# Side-chain preferences of a minibinder against a *Cajanus cajan* protein

A surface crowded with lysine and arginine poses a chemical problem: a binder must accommodate the positive charges, which are costly to shield from water, while reaching the nonpolar patches between them. The target here, an integrase zinc-binding domain-containing protein from *Cajanus cajan*, presents such a surface to an 88-residue helical minibinder. All structures and effects come from computational prediction and may differ from real binding.

Target sequence: MTSIWNHLKEGTLPEDKDEARKMRMRSAKFVIIEDELFKRGVSTPLLKCLTASQAAYVIKEIHQGICDMHSGARSMATRVLRAGYYWPTLKSDCQSHIQKCKECQ

Starting binder: DVERIIRLIREYVEAQIENLDAPPEVKRLMKKIVRSFADYLEIRYEDVEDAFMIIAENPDDPELKREIVRRLREDSERMIRIIEEDLQ

Modelled complex:
Amino acid sequence: MTSIWNHLKEGTLPEDKDEARKMRMRSAKFVIIEDELFKRGVSTPLLKCLTASQAAYVIKEIHQGICDMHSGARSMATRVLRAGYYWPTLKSDCQSHIQKCKECQ
Amino acid sequence: DVERIIRLIREYVEAQIENLDAPPEVKRLMKKIVRSFADYLEIRYEDVEDAFMIIAENPDDPELKREIVRRLREDSERMIRIIEEDLQ
């Protein structure tokens, strides 16, 4: 996400033309608002891009809300996206968190 | 892995284009179009996965489905403009 940030702020692109095209297309999914990075979502208009520590906090909070249910990683990931958050490893982090929880097993 | 599958298909189509009896500048344009479409598909695949997951978790919400379709259309229009500018 750092390269997307640099492209949006400064117009930085890879020298390779194919990689530059990929960067322009990927960056079209993102916008910077008041120095914060957001991703355009499919259901929520803007998803706040979170740091690792913010992501861990959000996972913990959402898991507490569904831990007593027969909910899986997809349900958790859906709740994170609908709450308006994003990070590149969102789905795998939800799956890993659910796999570690004995109550959800 | 979807990204690998898209890359293999792109490489196959580009090889077929290279074998055509056509001017080199025509072949270059055709390859540029194929590469742009491959890049578009890699991004669309992620969006489609998210859409399927959210719809599956909310099956009785028709307004949600309409909203998802609308946003997918808006994103597609944005990406198509990038491709159009790149082909100029």
């Amino acid at each position: 996400m750092t390269s997307i940030w640099n492209h949006l702020k400064e117009g930085t692109l890879p020298e390779d033309k194919d990689e530059a095209r990929k960067m322009r297309m990927r960056s079209a999914k993102f916008v910077i608002i008041e120095d914060e990075l957001f991703k355009r979502g499919v259901s929520t208009p803007l998803l706040k891009c979170l740091t690792a520590s913010q992501a861990a906090y959000v996972i913990k909070e959402i898991h507490q809300g569904i831990c007593d249910m027969h909910s899986g990683a997809r349900s958790m990931a859906t709740r994170v996206l609908r709450a308006g958050y994003y990070w590149p490893t969102l789905k795998s982090d939800c799956q890993s968190h659910i796999q570690k929880c004995k109550e959800c097993q | 892995d979807v990204e690998r599958i898209i890359r293999l298909i792109r490489e196959y189509v580009e090889a077929q284009i290279e074998n055509l009896d056509a001017p080199p500048e025509v072949k270059r344009l055709m390859k540029k179009i194929v590469r742009s479409f491959a890049d578009y598909l890699e991004i669309r695949y992620e969006d489609v996965e998210d859409a399927f997951m959210i719809i599956a978790e909310n099956p009785d919400d028709p307004e949600l489905k309409r909203e998802i379709v609308r946003r997918l259309r808006e994103d597609s229009e944005r990406m198509i403009r990038i491709i159009e500018e790149d082909l100029q």

The binder's second and third helices lie across the site. Each mutant is compared with the template, the best design so far, which is initially the starting binder. Target residues are labelled as such; all others belong to the binder.

## The centre of the interface

Tryptophan in place of both Asp47 and Ala56 leaves predicted binding about where it was. Position 47, on helix 2, gives up a salt bridge to target Lys29 but still rests against target Val42, while position 56 only grazes target Arg74 with either side chain. The added bulk finds no new partner, and the template stands.

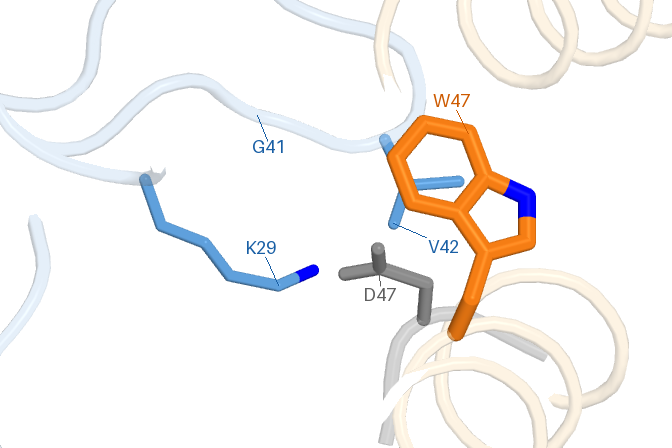
Tryptophan in place of Asp47 near target Lys29, Gly41 and Val42, with the old side chain gray, the new one orange and target residues blue. In every panel, a dashed line is a polar contact in that particular model; some don't hold up in repeat predictions, and the text doesn't count them.

Isoleucine in place of Glu67 appears inconsequential for modelled binding. Both side chains merely brush target Val42 and Ser43 from helix 3, probably too lightly for a nonpolar group to pay off.

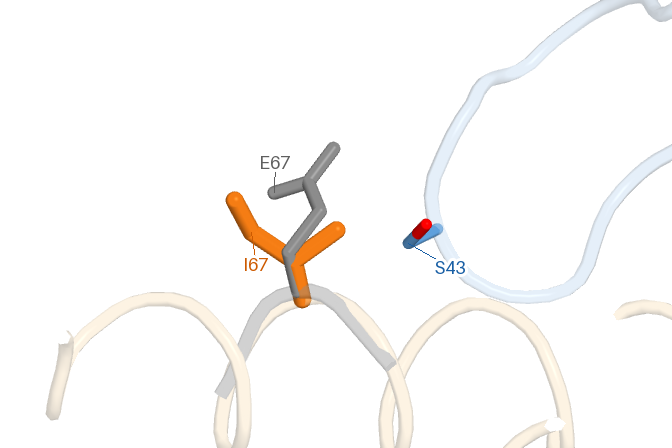
Isoleucine in place of Glu67, with target Ser43.

With phenylalanine in place of Ala51 and arginine in place of Glu67, predicted affinity is sharply reduced. Both now press on target Val42, and Arg67 hydrogen-bonds to the backbone of target Ser43. However, Asp47 leaves that valine and Tyr40 leaves target Met25. Crowding or the added positive charge could be responsible; the two changes cannot be separated.

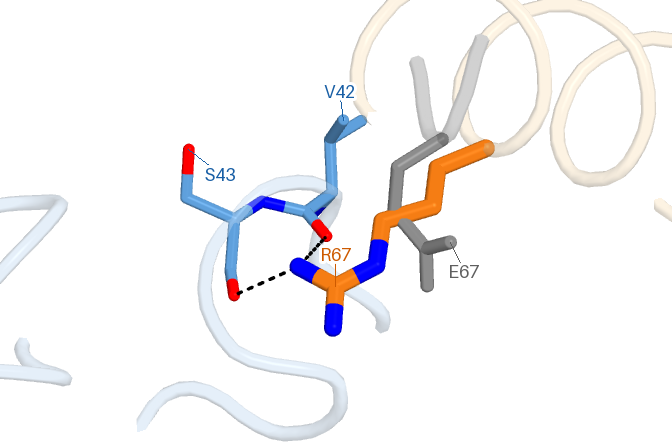
Arginine in place of Glu67, with target Val42 and Ser43.

As far as computed binding goes, serine in place of Asp75 is neutral. The helix 3 salt bridge to target Lys29 disappears, and serine makes no lasting contact. A new salt bridge between Asp47 and target Lys39 may compensate.

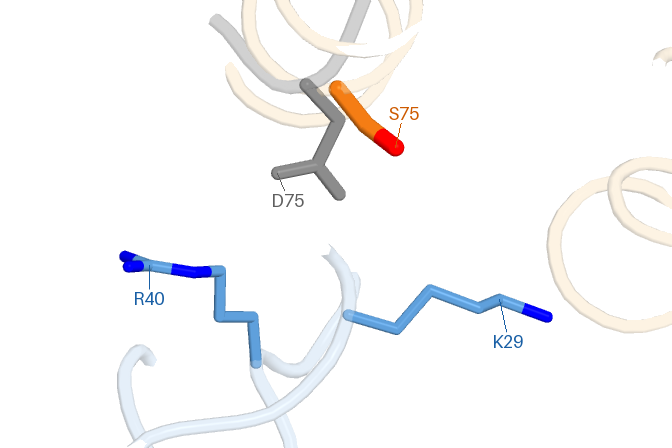
Serine in place of Asp75, with target Lys29 and Arg40.

Glutamine in place of Glu67, when introduced into the template, is expected to leave binding much as it is. The amide skims target Val42 and Ser43 as the acid did, suggesting that this charge contributes little.

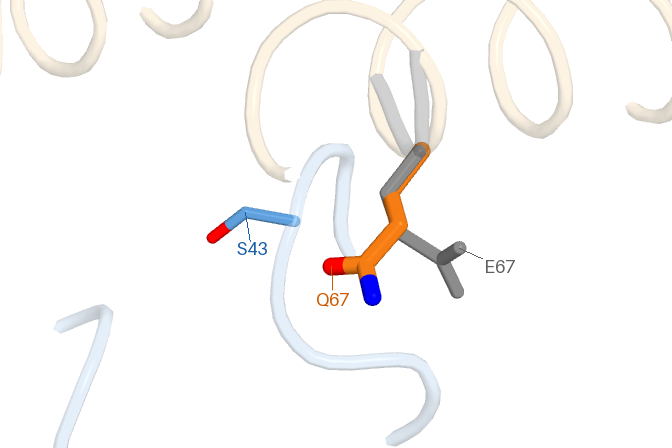
Glutamine in place of Glu67, with target Ser43.

## The flank near target Asp18 and Arg24

Methionine in place of Arg78 appears to matter little for predicted binding. Arg78, on helix 3, lies against target Ala28 and Arg40, close to the latter's positive charge. Methionine keeps only the alanine contact, so lost packing may offset the relief from repulsion.

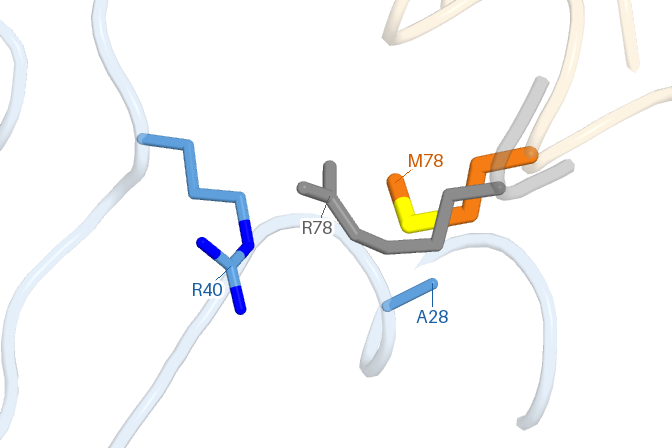
Methionine in place of Arg78, with target Ala28 and Arg40.

Predicted affinity with leucine in place of Ile82 is essentially unchanged. This helix 3 position loses touch with target Arg24 but still covers target Met25, a task apparently suited to either isomer.

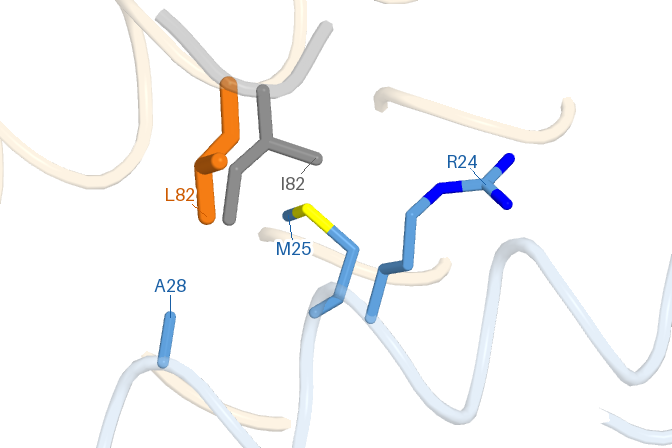
Leucine in place of Ile82, with target Arg24, Met25 and Ala28.

For modelled binding, lysine in place of Arg35 is neutral. It preserves the salt bridge from helix 2 to target Asp18 and also lies against that residue, so either base seems adequate.

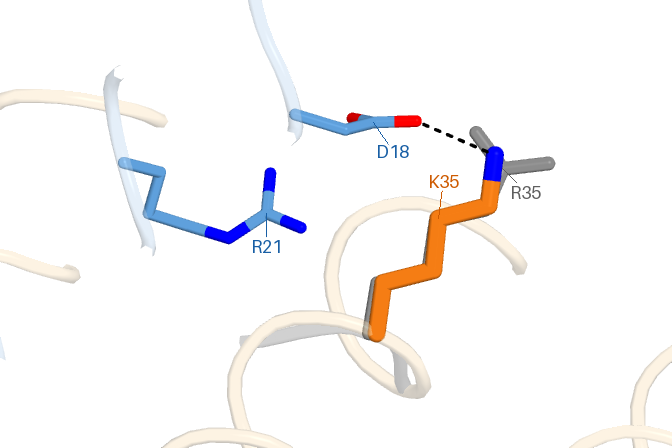
Lysine in place of Arg35, with target Asp18 and Arg21.

## The target loop and its neighbouring helices

Phenylalanine in place of Asp47, together with tyrosine in place of Arg71, shifts predicted binding unfavorably. Phe47 keeps target Val42 but loses the salt bridge to target Lys29. On helix 3, Tyr71 hydrogen-bonds to that lysine and trades target Ser43 and Pro45 for target Arg40 and Gly41. Ile54 and Asn58 also lose contacts, suggesting that the two rings together disturb how the binder sits.

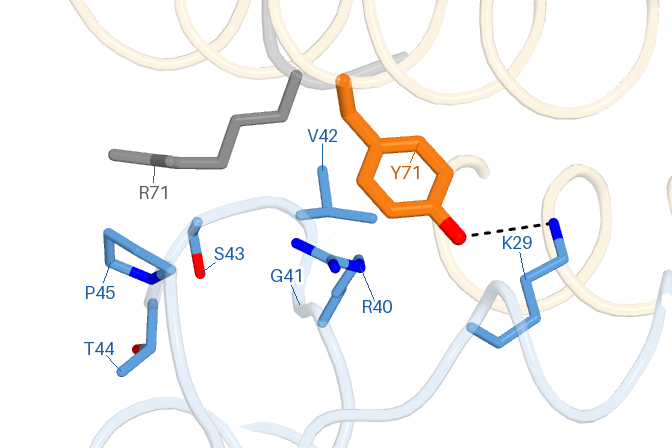
Tyrosine in place of Arg71, with target Lys29 and the target stretch from Arg40 to Pro45.

Phenylalanine in place of Arg78 with glutamate in place of Ile82 appears detrimental to computed binding. Phe78 retains only target Ala28, as methionine did without penalty. Glu82 makes no stable contact, whereas isoleucine covered target Arg24 and Met25. Losing that nonpolar cover is a plausible cause, although neither change is tested alone.

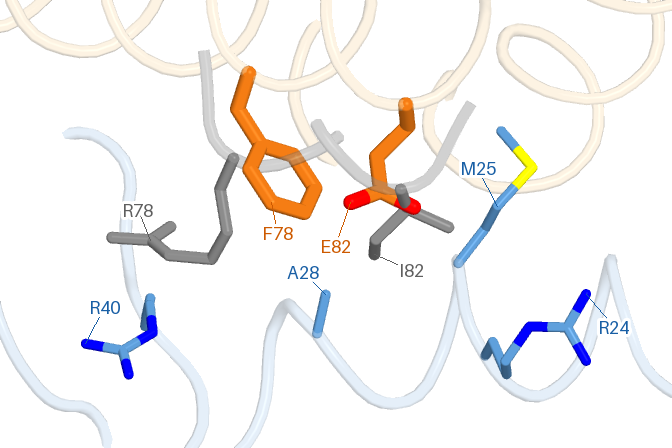
Phenylalanine in place of Arg78 and glutamate in place of Ile82, with target Arg24, Met25, Ala28 and Arg40.

Expected affinity with tryptophan in place of Asp47, now on its own, is about the same. Again the contact with target Val42 survives and the salt bridge to target Lys29 does not. This position evidently tolerates a large ring without profiting from it.

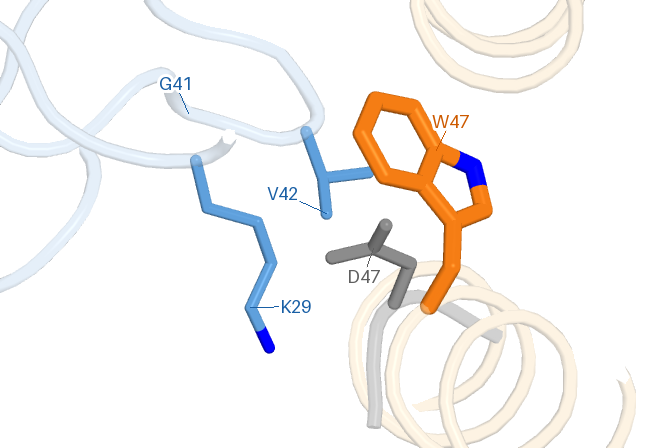
Tryptophan in place of Asp47, with target Lys29, Gly41 and Val42.

In terms of predicted binding, aspartate in place of Glu49 with serine in place of Leu72 is neutral. The shorter acid on helix 2 pairs with target Arg74 as well as target Lys91, while serine gives up a faint helix 3 contact with target Val42. These effects may be small or may cancel.

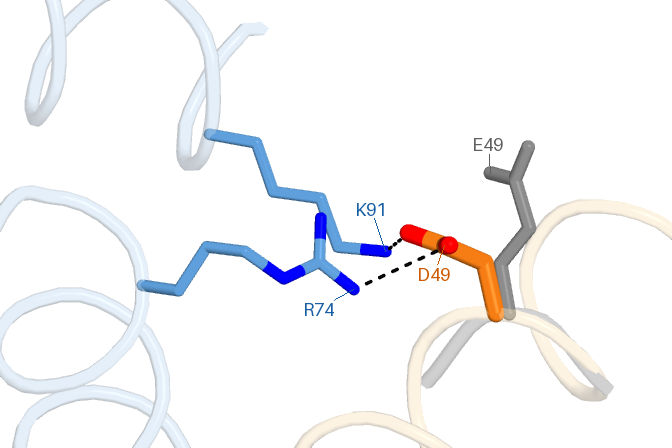
Aspartate in place of Glu49, with target Arg74 and Lys91.

Methionine in place of Leu72 leaves modelled binding where it was. Its flexible chain meets target Val42 more fully than leucine does, and Ile68 joins it there, but the extra packing brings no clear gain.

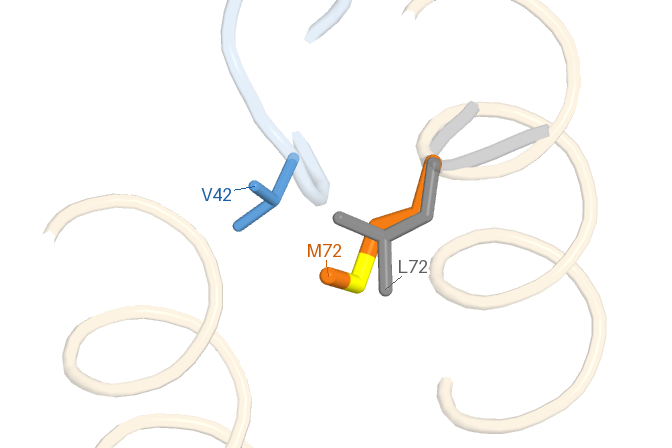
Methionine in place of Leu72, with target Val42.

Tyrosine in place of Ile54 with glutamate in place of Arg78 appears strongly detrimental to predicted binding. On helix 2, Tyr54 keeps target Ser43 but exchanges target Thr78 for target Arg82. Nearby, Asp50 loses its salt bridge to target Lys91 and Met53 leaves target Ala77. Glu78 touches only target Ala28 and forms no salt bridge with target Arg40. The ring may be too large for its site, but the glutamate could share the blame.

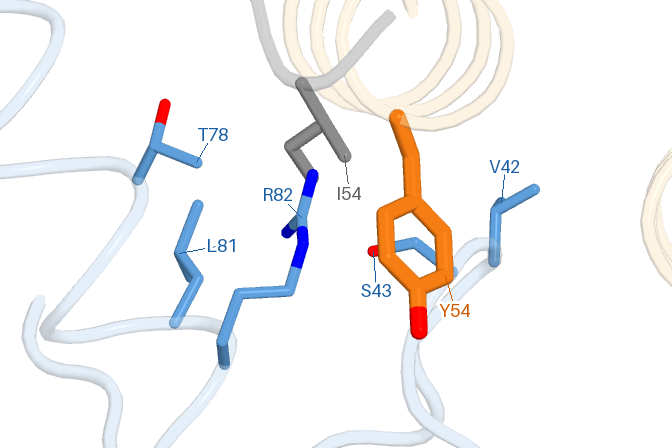
Tyrosine in place of Ile54, with target Val42, Ser43, Thr78, Leu81 and Arg82.

With tyrosine in place of Asp50 and serine in place of Leu64, computed affinity is roughly unchanged. Tyr50, on helix 2, replaces a salt bridge to target Lys91 with packing against that lysine and target Leu81. On helix 3, Ser64 loses the leucine's contact with target Arg82. New nonpolar contact may balance these losses.

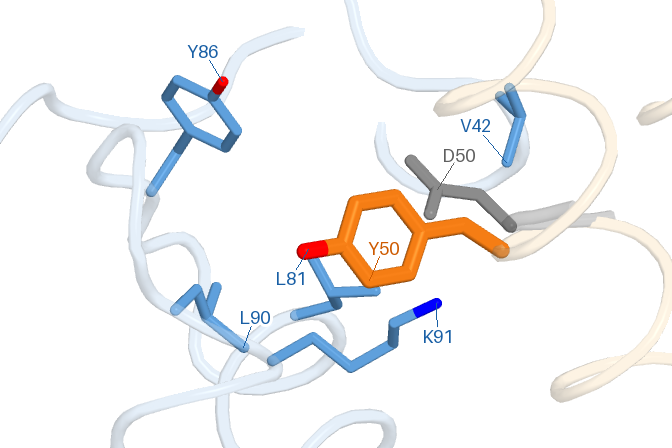
Tyrosine in place of Asp50, with target Val42, Leu81, Tyr86, Leu90 and Lys91.

## The target helix carrying Arg21, Met25 and Lys29

As far as predicted binding goes, glutamine in place of Arg44 is beneficial. The arginine on helix 2 holds a positive charge close to target Lys29, whereas the neutral amide hydrogen-bonds to that lysine. Turning repulsion into attraction probably explains the gain. Ser36 and Asp39 also extend their contacts along the same target helix, although Tyr40 and Ile54 give up some packing. This mutant becomes the template.

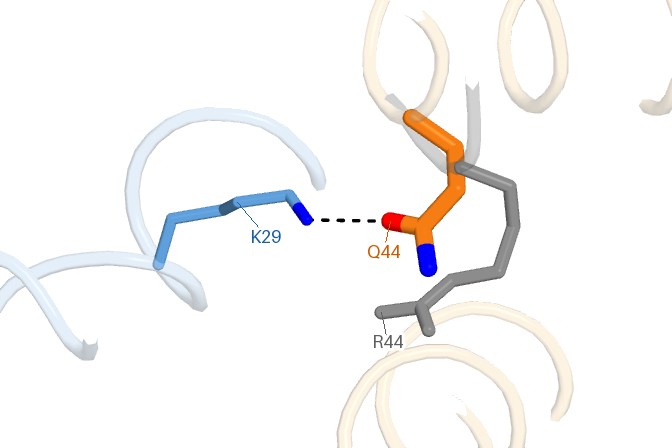
Glutamine in place of Arg44, with target Lys29.

Arginine in place of Lys32, introduced into this template, leaves expected binding about level. The lysine on helix 2 has no persistent partner. Arginine reaches target Lys17 but brings its charge near that residue and target Arg21, which may cancel any benefit. Lys32 is retained.

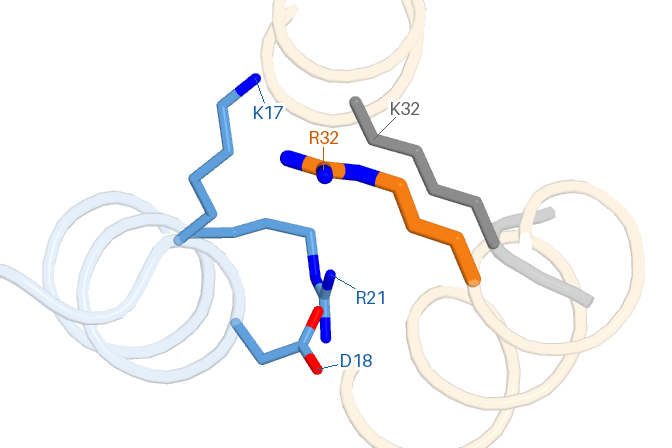
Arginine in place of Lys32, with target Lys17, Asp18 and Arg21.

Glutamine in place of Asp39 with leucine in place of Met79 appears beneficial to modelled binding. On helix 2, Asp39 forms salt bridges with target Arg21 and Lys22 and touches target Met25. Gln39 instead hydrogen-bonds to target Arg21 and the backbone of target Asp18, while still lying against the lysine. On helix 3, Leu79 keeps target Met25 and releases target Lys29. Farther away, Ile54 settles against target Thr78 and Leu81. An amide can both donate and accept hydrogen bonds, and leucine is less flexible than methionine, so either change might help. Both enter the template.

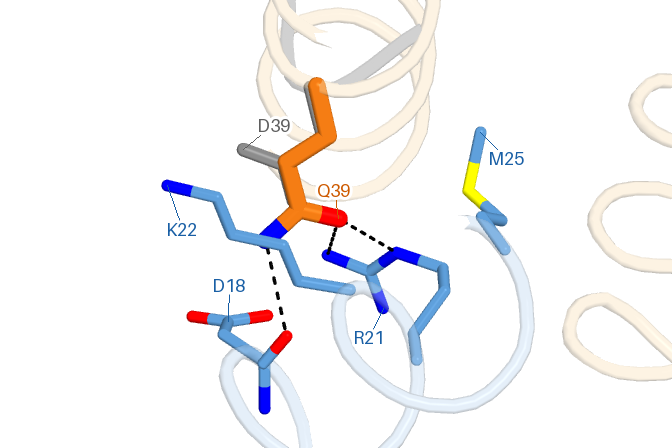
Glutamine in place of Asp39, with target Asp18, Arg21, Lys22 and Met25.

## Helix 3 over target Val42

Predicted affinity with valine in place of Leu72 is effectively unchanged. In this template leucine already rests on target Val42; valine does likewise, and Ala51 also reaches it. The position seems permissive, and leucine stays.

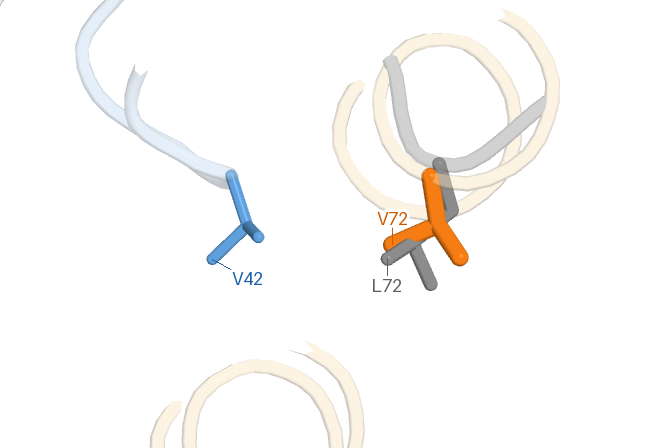
Valine in place of Leu72, with target Val42.

## The assembled interface

The best design carries glutamine in place of Asp39 and Arg44, and leucine in place of Met79. Its interface is modelled with confidence, and it is predicted to bind far better than the starting binder.

Final binder: DVERIIRLIREYVEAQIENLDAPPEVKRLMKKIVRSFAQYLEIQYEDVEDAFMIIAENPDDPELKREIVRRLREDSERLIRIIEEDLQ

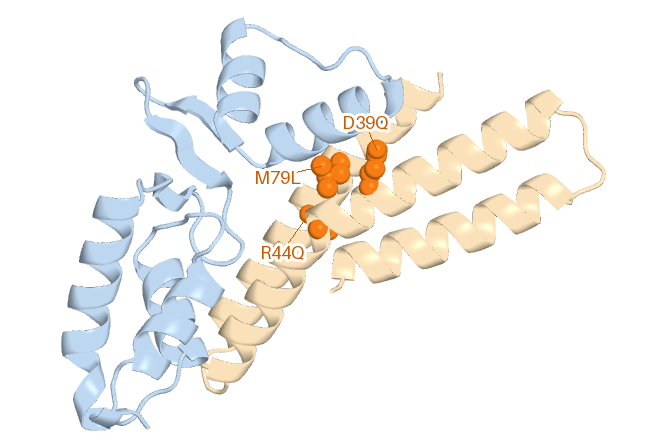
The final complex, with the target pale blue, the binder pale orange and side chains that differ from the start shown as orange spheres.

The predictions favor nonpolar contacts bordered by acids and amides. Ile43, Leu79, Ile82 and Ile83 cover target Met25; Ile68, Leu72 and the long chain of Arg71 meet target Val42; and Met53 and Ile54 lie against the target helix running from Arg74 to Leu81. Aliphatic side chains of moderate size suit these patches.

Among the polar positions, the models prefer a neutral amide at 44, facing target Lys29, and favor glutamine at 39 in combination with leucine at 79. Either base serves at 35, opposite target Asp18. Acids at 42, 47, 49, 50, 75 and 86 pair with the target's lysines and arginines, although those at 47 and 75 are individually replaceable.

The predictions argue against a positive charge beside target Lys29. More tentatively, because each comes from a double mutant, they discourage aromatic rings at 51, 54 and 71, arginine at 67, and acids at 78 and 82. Simply adding bulk or contact around target Val42 brings no predicted advantage.